The target was a surface-adhesin E family protein from the Acinetobacter calcoaceticus/baumannii complex.

Target sequence: MNMKFKLLFLLTLTIFINQSIFANMKVLMHSDEKQDTHVLKNTITQVKSNIKRYWLETRYKEDVEYQNTIVYKKGQYTKELYESNCQQNTYKNLVRIVYNEDNTVQDSFTRTDKEIVVKHVVPESNGEEVQNYVCKN

Starting binder sequence: SREEADRVVDAAKAKIFEEKGKEFGIEKPEDMEMEVMHRKKIGDKTYVAAIVKTNKGELYALLVEVDKNGKATILKIKKIQ

Predicted complex (target, then binder):
């Protein structure tokens, strides 16, 4: 076996391992023509009995407009911090960070206690899929 | 600061109640179901994007400007549900 083959094999193995590690870090929850949403698996923590804290990532595949104003541009993504109560089947959003495609932060919003809203999971929603996943992991 | 953010949100809520409370069927500002979707300070002014639920379950999106003295102005309002 010559040295070029051994080096090439080692490089491909390194790439494969890295790709596998990144795939295990994000779990796809929802995908459509407009956006993909993943749970960041390695961010799931139990902060209390029945309380999970985790990050969601949403990547936009097209411009998102509201009242003729672009809110998210194609290629932007958000990371959002949630807390879920697995006993009461509720959740709350704590932080939203908006990233540009080049990974720079465009904006961030951290909710105060007065701004936090506890919501009940809606059956058969994308939110239910996320809740079930984080509460089991 | 958290205290400044809370004052801004309270001012926005009070202004929405003042202008739309009767139309929304809300008797007191504290009864208003409001979710802050975003808050951003630009210069001396803070912009609050909020969703308010009426007594009939309708949803309205509002954009409120709050100046450094706590004076709030509704810049935009739209029914979204």
């Amino acid at each position: 076996m010559n040295m070029k083959f051994k080096l090439l094999f080692l490089l491909t193995l390194t790439i494969f391992i890295n790709q596998s590690i990144f795939a295990n870090m994000k779990v796809l929850m929802h995908s459509d023509e407009k956006q993909d949403t993943h749970v960041l698996k390695n961010t799931i923590t139990q902060v209390k009995s029945n309380i999970k804290r985790y990050w969601l990532e949403t990547r936009y595949k097209e411009d998102v407009e509201y009242q003729n104003t672009i809110v998210y541009k194609k290629g932007q993504y958000t990371k959002e911090l949630y807390e879920s109560n697995c006993q009461q089947n509720t959740y709350k959003n704590l932080v939203r960070i908006v990233y540009n495609e080049d990974n720079t932060v465009q904006d961030s919003f951290t909710r105060t206690d007065k701004e936090i809203v506890v919501k009940h999971v809606v059956p058969e929603s994308n939110g239910e899929e996320v809740q079930n996943y984080v509460c089991k992991n | 600061s958290r205290e400044e953010a809370d004052r801004v949100v309270d001012a926005a809520k009070a202004k929405i109640f003042e202008e739309k409370g009767k139309e929304f069927g809300i008797e007191k500002p504290e009864d208003m179901e409001m979710e802050v979707m975003h808050r951003k300070k630009i210069g001396d002014k803070t912009y609050v994007a909020a969703i308010v639920k009426t007594n009939k379950g309708e949803l309205y999106a509002l954009l409120v400007e709050v100046d450094k003295n706590g004076k709030a102005t509704i810049l935009k309002i739209k029914k979204i549900q």

All structures and binding effects described here are computed estimates that only experiments could confirm.

## Round 1: E35I

The change E35I, in the binder's first strand, gave a large predicted loss against the starting design. Glu35 had formed salt bridges with the target's Arg111 and Lys119 while resting against its Val117. Isoleucine kept only the Val117 contact, and the binder shifted position. This basic patch probably needed a negative partner, which a hydrocarbon side chain could not supply.

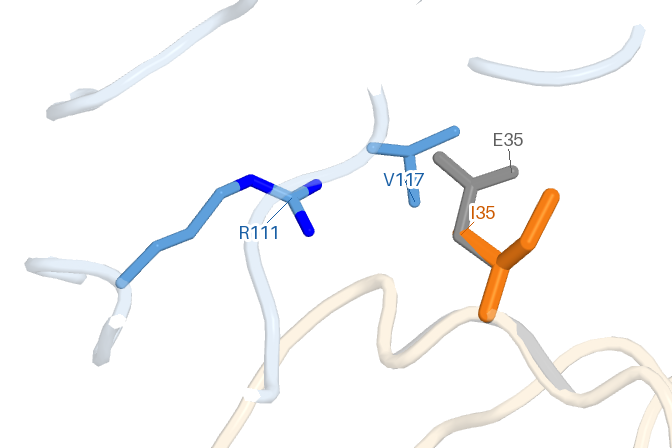
E35I near target Arg111 and Val117, with the old side chain gray, the new one orange and target residues blue. These views use one predicted model apiece and draw its polar contacts as dashes; the text counts only contacts that most of the models share.

## Round 2: A5E and R39K

Together, A5E and R39K were predicted to diminish binding sharply, and the complex could not be modelled reliably. Ala5, in the first helix, had only grazed target Thr112. Arg39, in the first strand, had lain against the target's Phe109, hydrogen-bonded to its Thr110 backbone and paired with its Glu115. Lysine retains the charge but lacks arginine's flat, multiply bonding tip, although the new glutamate could also have been responsible.

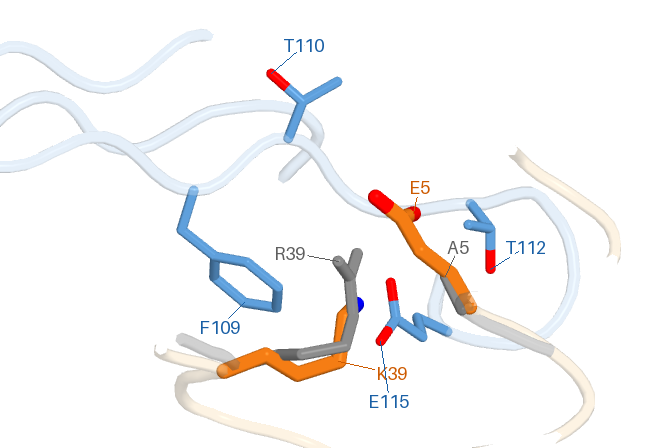
R39K and A5E near target Phe109, Thr110, Thr112 and Glu115.

## Round 3: A12V and I80V

A12V with I80V left predicted binding about the same, so the starting design remained the running best. Position 12, in the first helix, had no lasting target contact with either side chain. Shortening Ile80, in the fourth strand, removed its contact with target Tyr66. The binder shifted, gaining contacts with target Val117 and Glu115 but losing packing on Phe109 and Asp107.

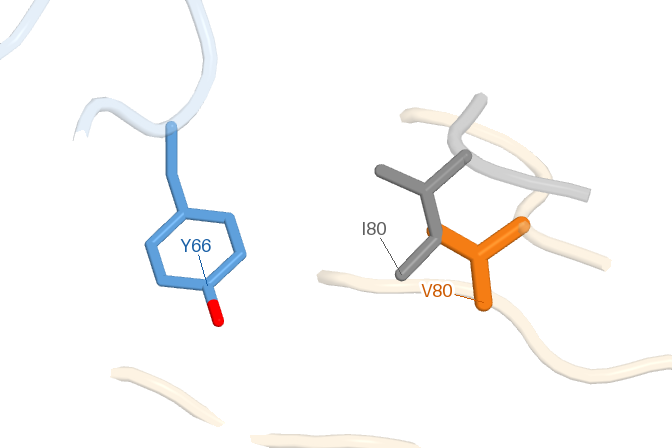
I80V beside target Tyr66.

## Round 4: A12V and H38S

A12V with H38S was superior by the score and became the running best. Val12 again stayed off the interface. In the first strand, His38 had hydrogen-bonded to the target's Arg96 and Asp107 and leaned on its Phe109, whereas serine merely brushed Arg96 and Phe109. As in round 3, binder Glu33 reached target Val117, and binder Val36 gained a backbone hydrogen bond with target Glu115. The histidine's bonds appeared dispensable, but the contacts did not fully explain the improvement.

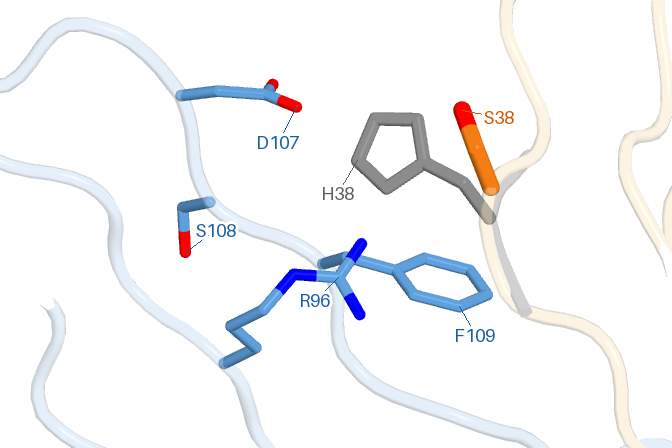
H38S near target Arg96, Asp107, Ser108 and Phe109.

## Round 5: I80V

I80V alone made no appreciable difference by the score and was not kept. This time valine preserved the contact with target Tyr66, suggesting that either branched side chain sufficed. The variant differed from that of round 3 only by H38S, which pointed to the serine as the useful change in round 4.

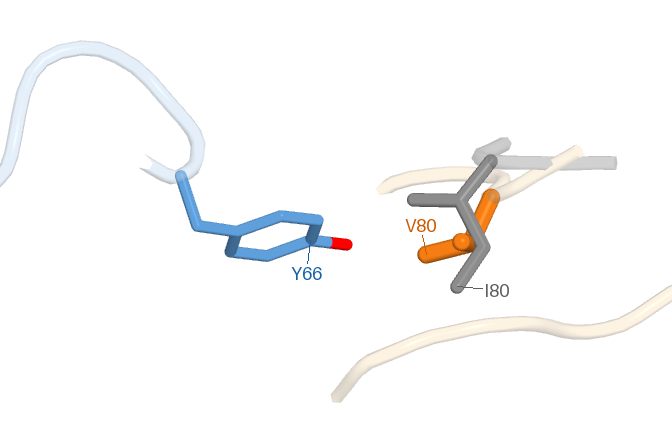
I80V next to target Tyr66.

## Round 6: D10E and I51F

A large predicted loss followed D10E and I51F. In the first helix, Glu10 preserved the aspartate's salt bridge with target Lys114 and added packing against it. Phe51, in the second strand, reached target Tyr66, which isoleucine had not. However, the Glu33 contact and Val36 backbone bond gained in round 4 disappeared. The larger side chains may have disturbed the fit, though neither could be blamed individually.

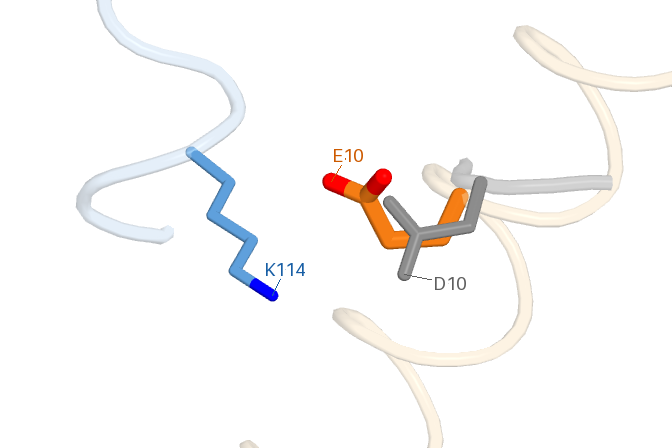
D10E beside target Lys114.

## Round 7: V36Q and K76R

V36Q with K76R was far inferior by the score, with no trustworthy binding arrangement. Val36, in the first strand, had nestled against the target's Phe109 and Glu115, its backbone bonding to Arg111 and Glu115. Lys76, in the fourth strand, had scarcely reached target Gln67. Putting a longer, polar side chain at the well-connected position 36 seemed the likelier cause.

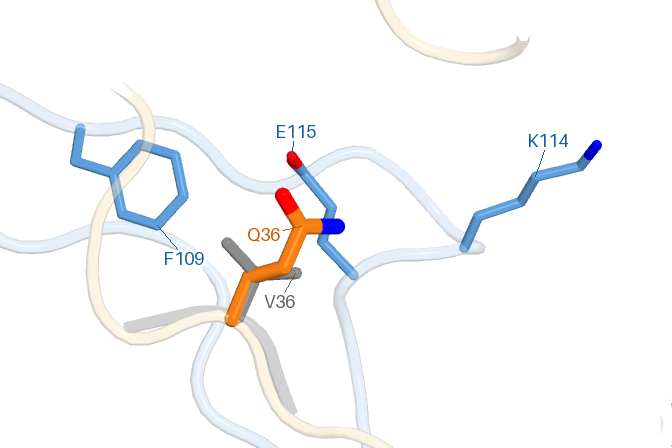
V36Q near target Phe109, Lys114 and Glu115.

## Round 8: V36Y and K78H

V36Y and K78H were predicted to diminish binding greatly. Tyr36 still touched target Phe109 but lost valine's Glu115 packing and backbone bonds. In the fourth strand, position 78 moved from target Gln67 to Tyr66. The binder shifted, and its Glu33 and Glu35 left target Val117. The bulky ring may have held the first strand too far away for backbone bonding.

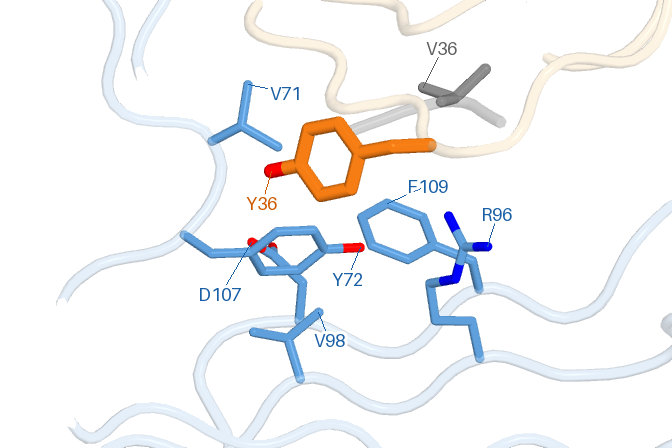
V36Y among target Val71, Tyr72, Arg96, Val98, Asp107 and Phe109.

## Round 9: V36R and A61D

Combining V36R with A61D produced a large predicted loss and left the binder's placement uncertain. Arginine put a long, charged chain where valine had fitted against target Phe109, near the positive Arg111. Aspartate added a charge in the third strand, where Ala61 had just skimmed target Gln67. Either change could have been disruptive.

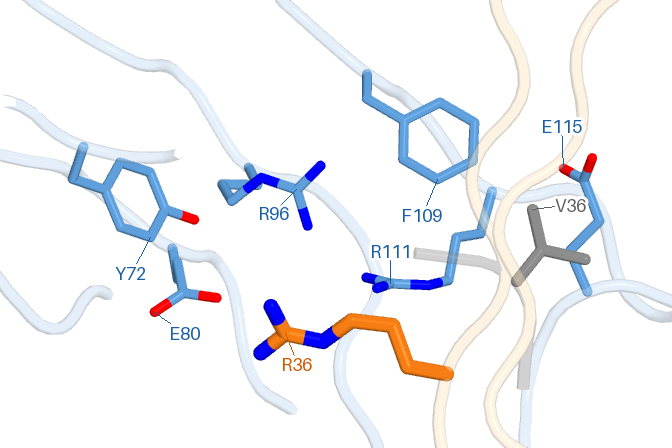
V36R among target Tyr72, Glu80, Arg96, Phe109, Arg111 and Glu115.

## Round 10: E35D and M37H

E35D with M37H was inferior by the score. Asp35 retained the salt bridges to target Arg111 and Lys119 and the Val117 contact, while His37 kept methionine's backbone bond to target Arg96. Elsewhere, the binder lost Glu33's packing, Val36's backbone bond to target Glu115 and Lys40's salt bridge with target Asp107. Keeping the negative charge may have limited the damage, but the pair apparently loosened neighboring contacts.

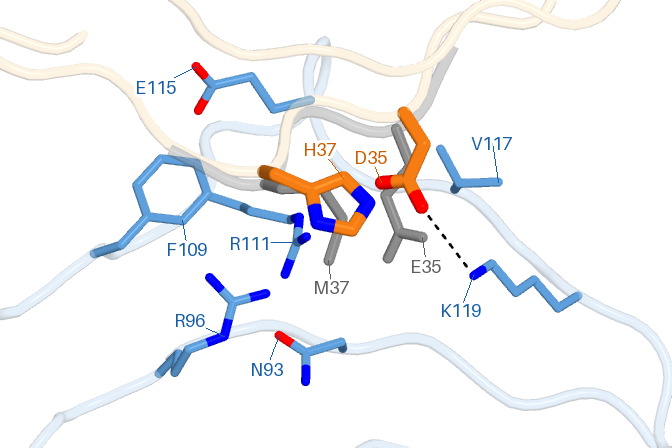
E35D and M37H near target Arg96, Phe109, Arg111, Val117 and Lys119.

## Round 11: D10F and E35Q

D10F and E35Q brought a steep predicted loss, and no dependable model of the complex emerged. Asp10 had paired with target Lys114, and Glu35 with target Arg111 and Lys119. Both replacements were neutral, so the binder plausibly lost electrostatic anchors in its helix and its strand at once.

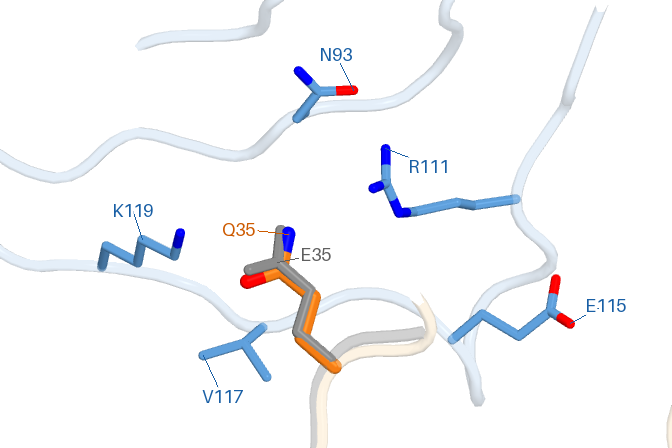
E35Q near target Asn93, Arg111, Glu115, Val117 and Lys119.

## Round 12: V36M and K40H

The pair V36M and K40H proved far inferior by the score, and the docking was unreliable. Methionine is hydrophobic, but lacks the compact, strand-favoring shape of the valine that sat against target Phe109. Histidine, being mostly neutral, was a poor substitute for Lys40 in its salt bridge with target Asp107. Their effects could not be separated.

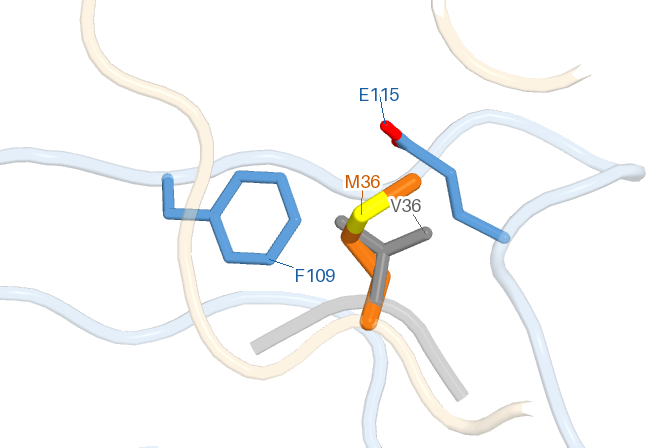
V36M beside target Phe109 and Glu115.

## Round 13: M37Q

M37Q was predicted to boost binding and became the running best. Like methionine, glutamine bonded to target Arg96 through its backbone. Binder Val9 gained contact with target Lys114, while binder Glu33 drew back from target Val117. A neutral amide may have suited the nearby target arginines better than a nonpolar chain, but no new contact at position 37 explained the gain.

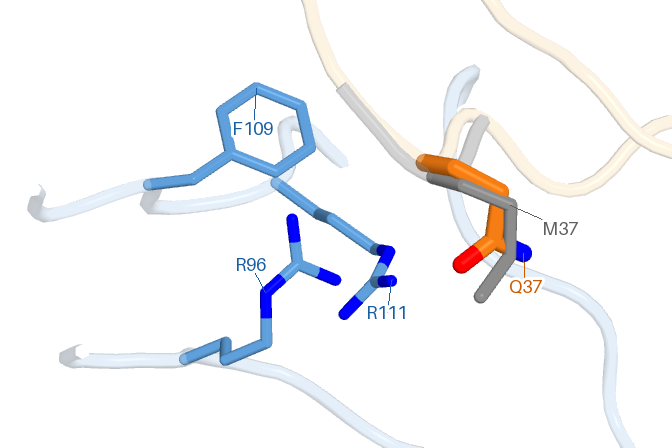
M37Q near target Arg96, Phe109 and Arg111.

## Round 14: E35H

On its own, E35H caused a large predicted loss, with no credible bound position. In the running best, Glu35 lay against the target's Arg111 and Val117 and formed a salt bridge with its Lys119. Histidine can hydrogen-bond but offers no negative charge, so the result supported the inference from round 1.

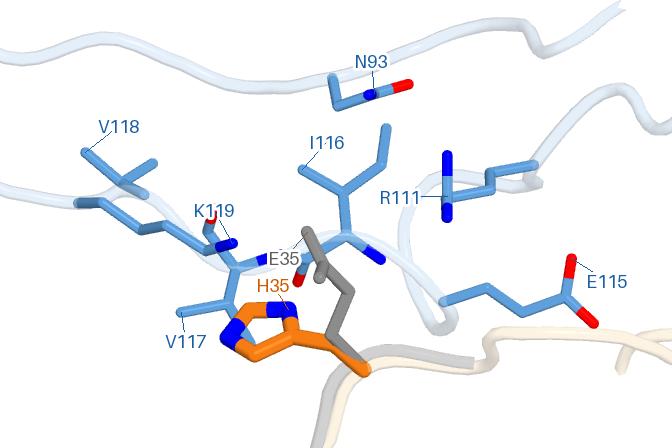
E35H near target Arg111, Glu115, Val117 and Lys119.

## Round 15: A5F and K40H

A5F with K40H was predicted to diminish binding severely, leaving the arrangement of the complex in doubt. Phenylalanine may have crowded target Thr112, which Ala5 had only brushed. Histidine again replaced the lysine that paired with target Asp107. Neither change was tested alone, so the cause remained open.

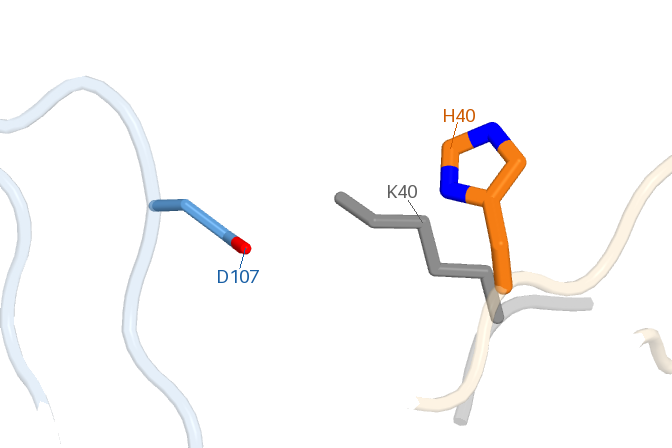
K40H beside target Asp107.

## Round 16: E33W and S38L

E33W and S38L delivered a predicted gain and were carried forward in the running best. Glu33, in a binder loop, had been hardly in contact with target Val117, whereas tryptophan lay against both Val117 and Lys119. Its broad ring probably suited the valine and the lysine's hydrocarbon stem. Leu38 made only glancing contact with target Arg96, Asp107 and Phe109.

Binder Gln37 now hydrogen-bonded to the target's Gln67 and rested on its Thr69 and Ile70. Binder Lys40 lost its salt bridge, which was evidently not essential, and binder Lys78 left Gln67. The credit belonged to the pair of changes together.

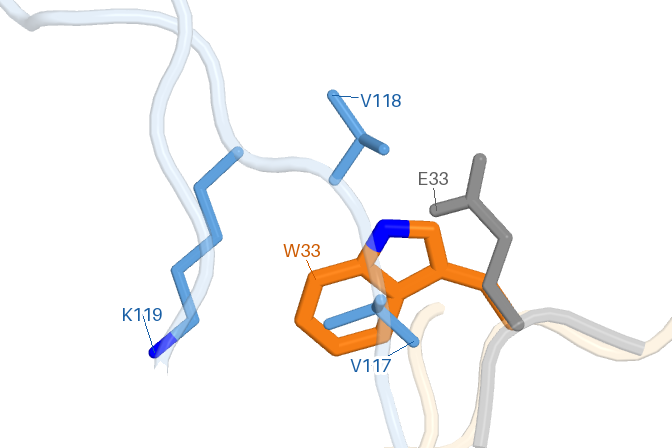
E33W beside target Val117, Val118 and Lys119.

## Round 17: D6L

The single change D6L was far inferior by the score, and the binder could no longer be placed with confidence. Asp6, in the first helix, had hydrogen-bonded to the target's Thr112 and rested against its Lys114. Leucine is similar in size but can neither accept that bond nor complement a positive charge, which probably explained the result.

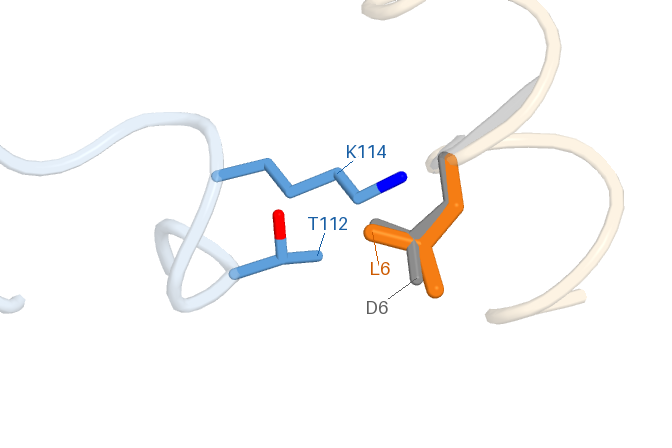
D6L near target Thr112 and Lys114.

## Round 18: Q37K

Q37K led to a large predicted loss. Glutamine had hydrogen-bonded to the target's Gln67 and Arg111 and contacted its Thr69 and Ile70. Lysine kept only the backbone bond to target Arg96 and brought a positive charge close to target Arg111 and Lys119. Binder Glu35, Ala49 and Ile51 also lost packing. Repulsion probably compounded the loss of the amide's bonds.

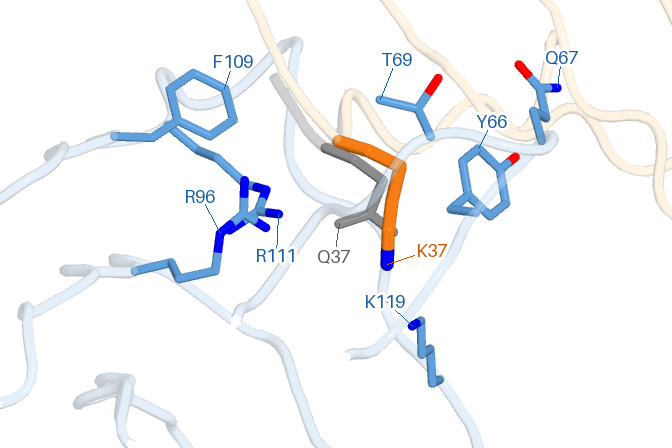
Q37K near target Gln67, Thr69, Arg96, Arg111 and Lys119.

## Round 19: E35Q and A50S

E35Q with A50S was predicted to diminish binding substantially. Gln35 touched target Val117 and Lys119 but lost the salt bridge and the contact with Arg111. In the second strand, Ser50 gave up alanine's faint contact with target Thr69. Since glutamine closely matches glutamate in shape, the missing charge was the likelier cause, although the serine could have contributed.

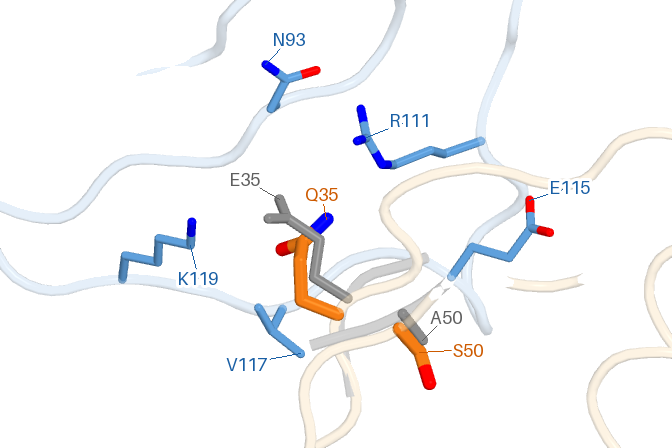
E35Q and A50S, with target Asn93, Arg111, Glu115, Val117 and Lys119.

## What the predictions favored

The best design overall came from round 16. It carried A12V, E33W, M37Q and H38L, had a confidently modelled interface, and was far superior to the starting design by the score.

Final binder sequence: SREEADRVVDAVKAKIFEEKGKEFGIEKPEDMWMEVQLRKKIGDKTYVAAIVKTNKGELYALLVEVDKNGKATILKIKKIQ

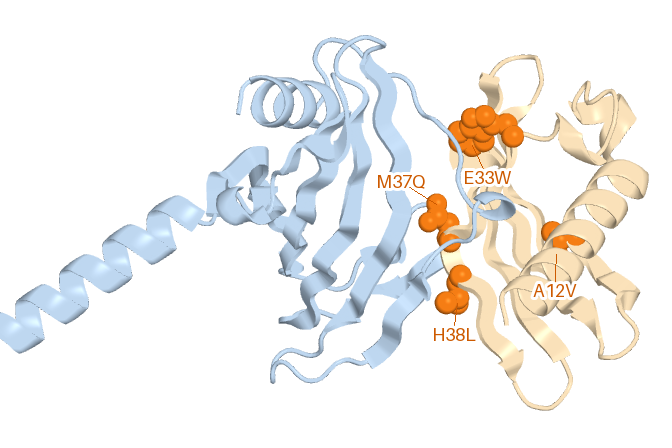
The final complex, with the target pale blue, the binder pale orange and the changed side chains as orange spheres.

The predictions favored a binder whose first strand lay close along the target, with acidic side chains facing its basic residues. The clearest preferences were for binder Glu35 beside target Arg111 and Lys119, and binder Asp6 at target Thr112 and Lys114. Binder position 37 did best with a neutral amide, able to bond to target Gln67 and Arg111.

Evidence from paired changes was less direct. It supported the binder's compact Val36 against target Phe109, its Arg39 and Asp10 paired with target Glu115 and Lys114 respectively, and its aromatic Trp33 over target Val117 and Lys119. Binder position 38 did not need histidine's hydrogen bonds, and position 80 accepted isoleucine or valine.

The predictions argued against removing the negative charge at binder position 35, placing leucine at 6 or adding a positive charge at 37. More tentatively, they disfavored larger side chains at 36 or 5.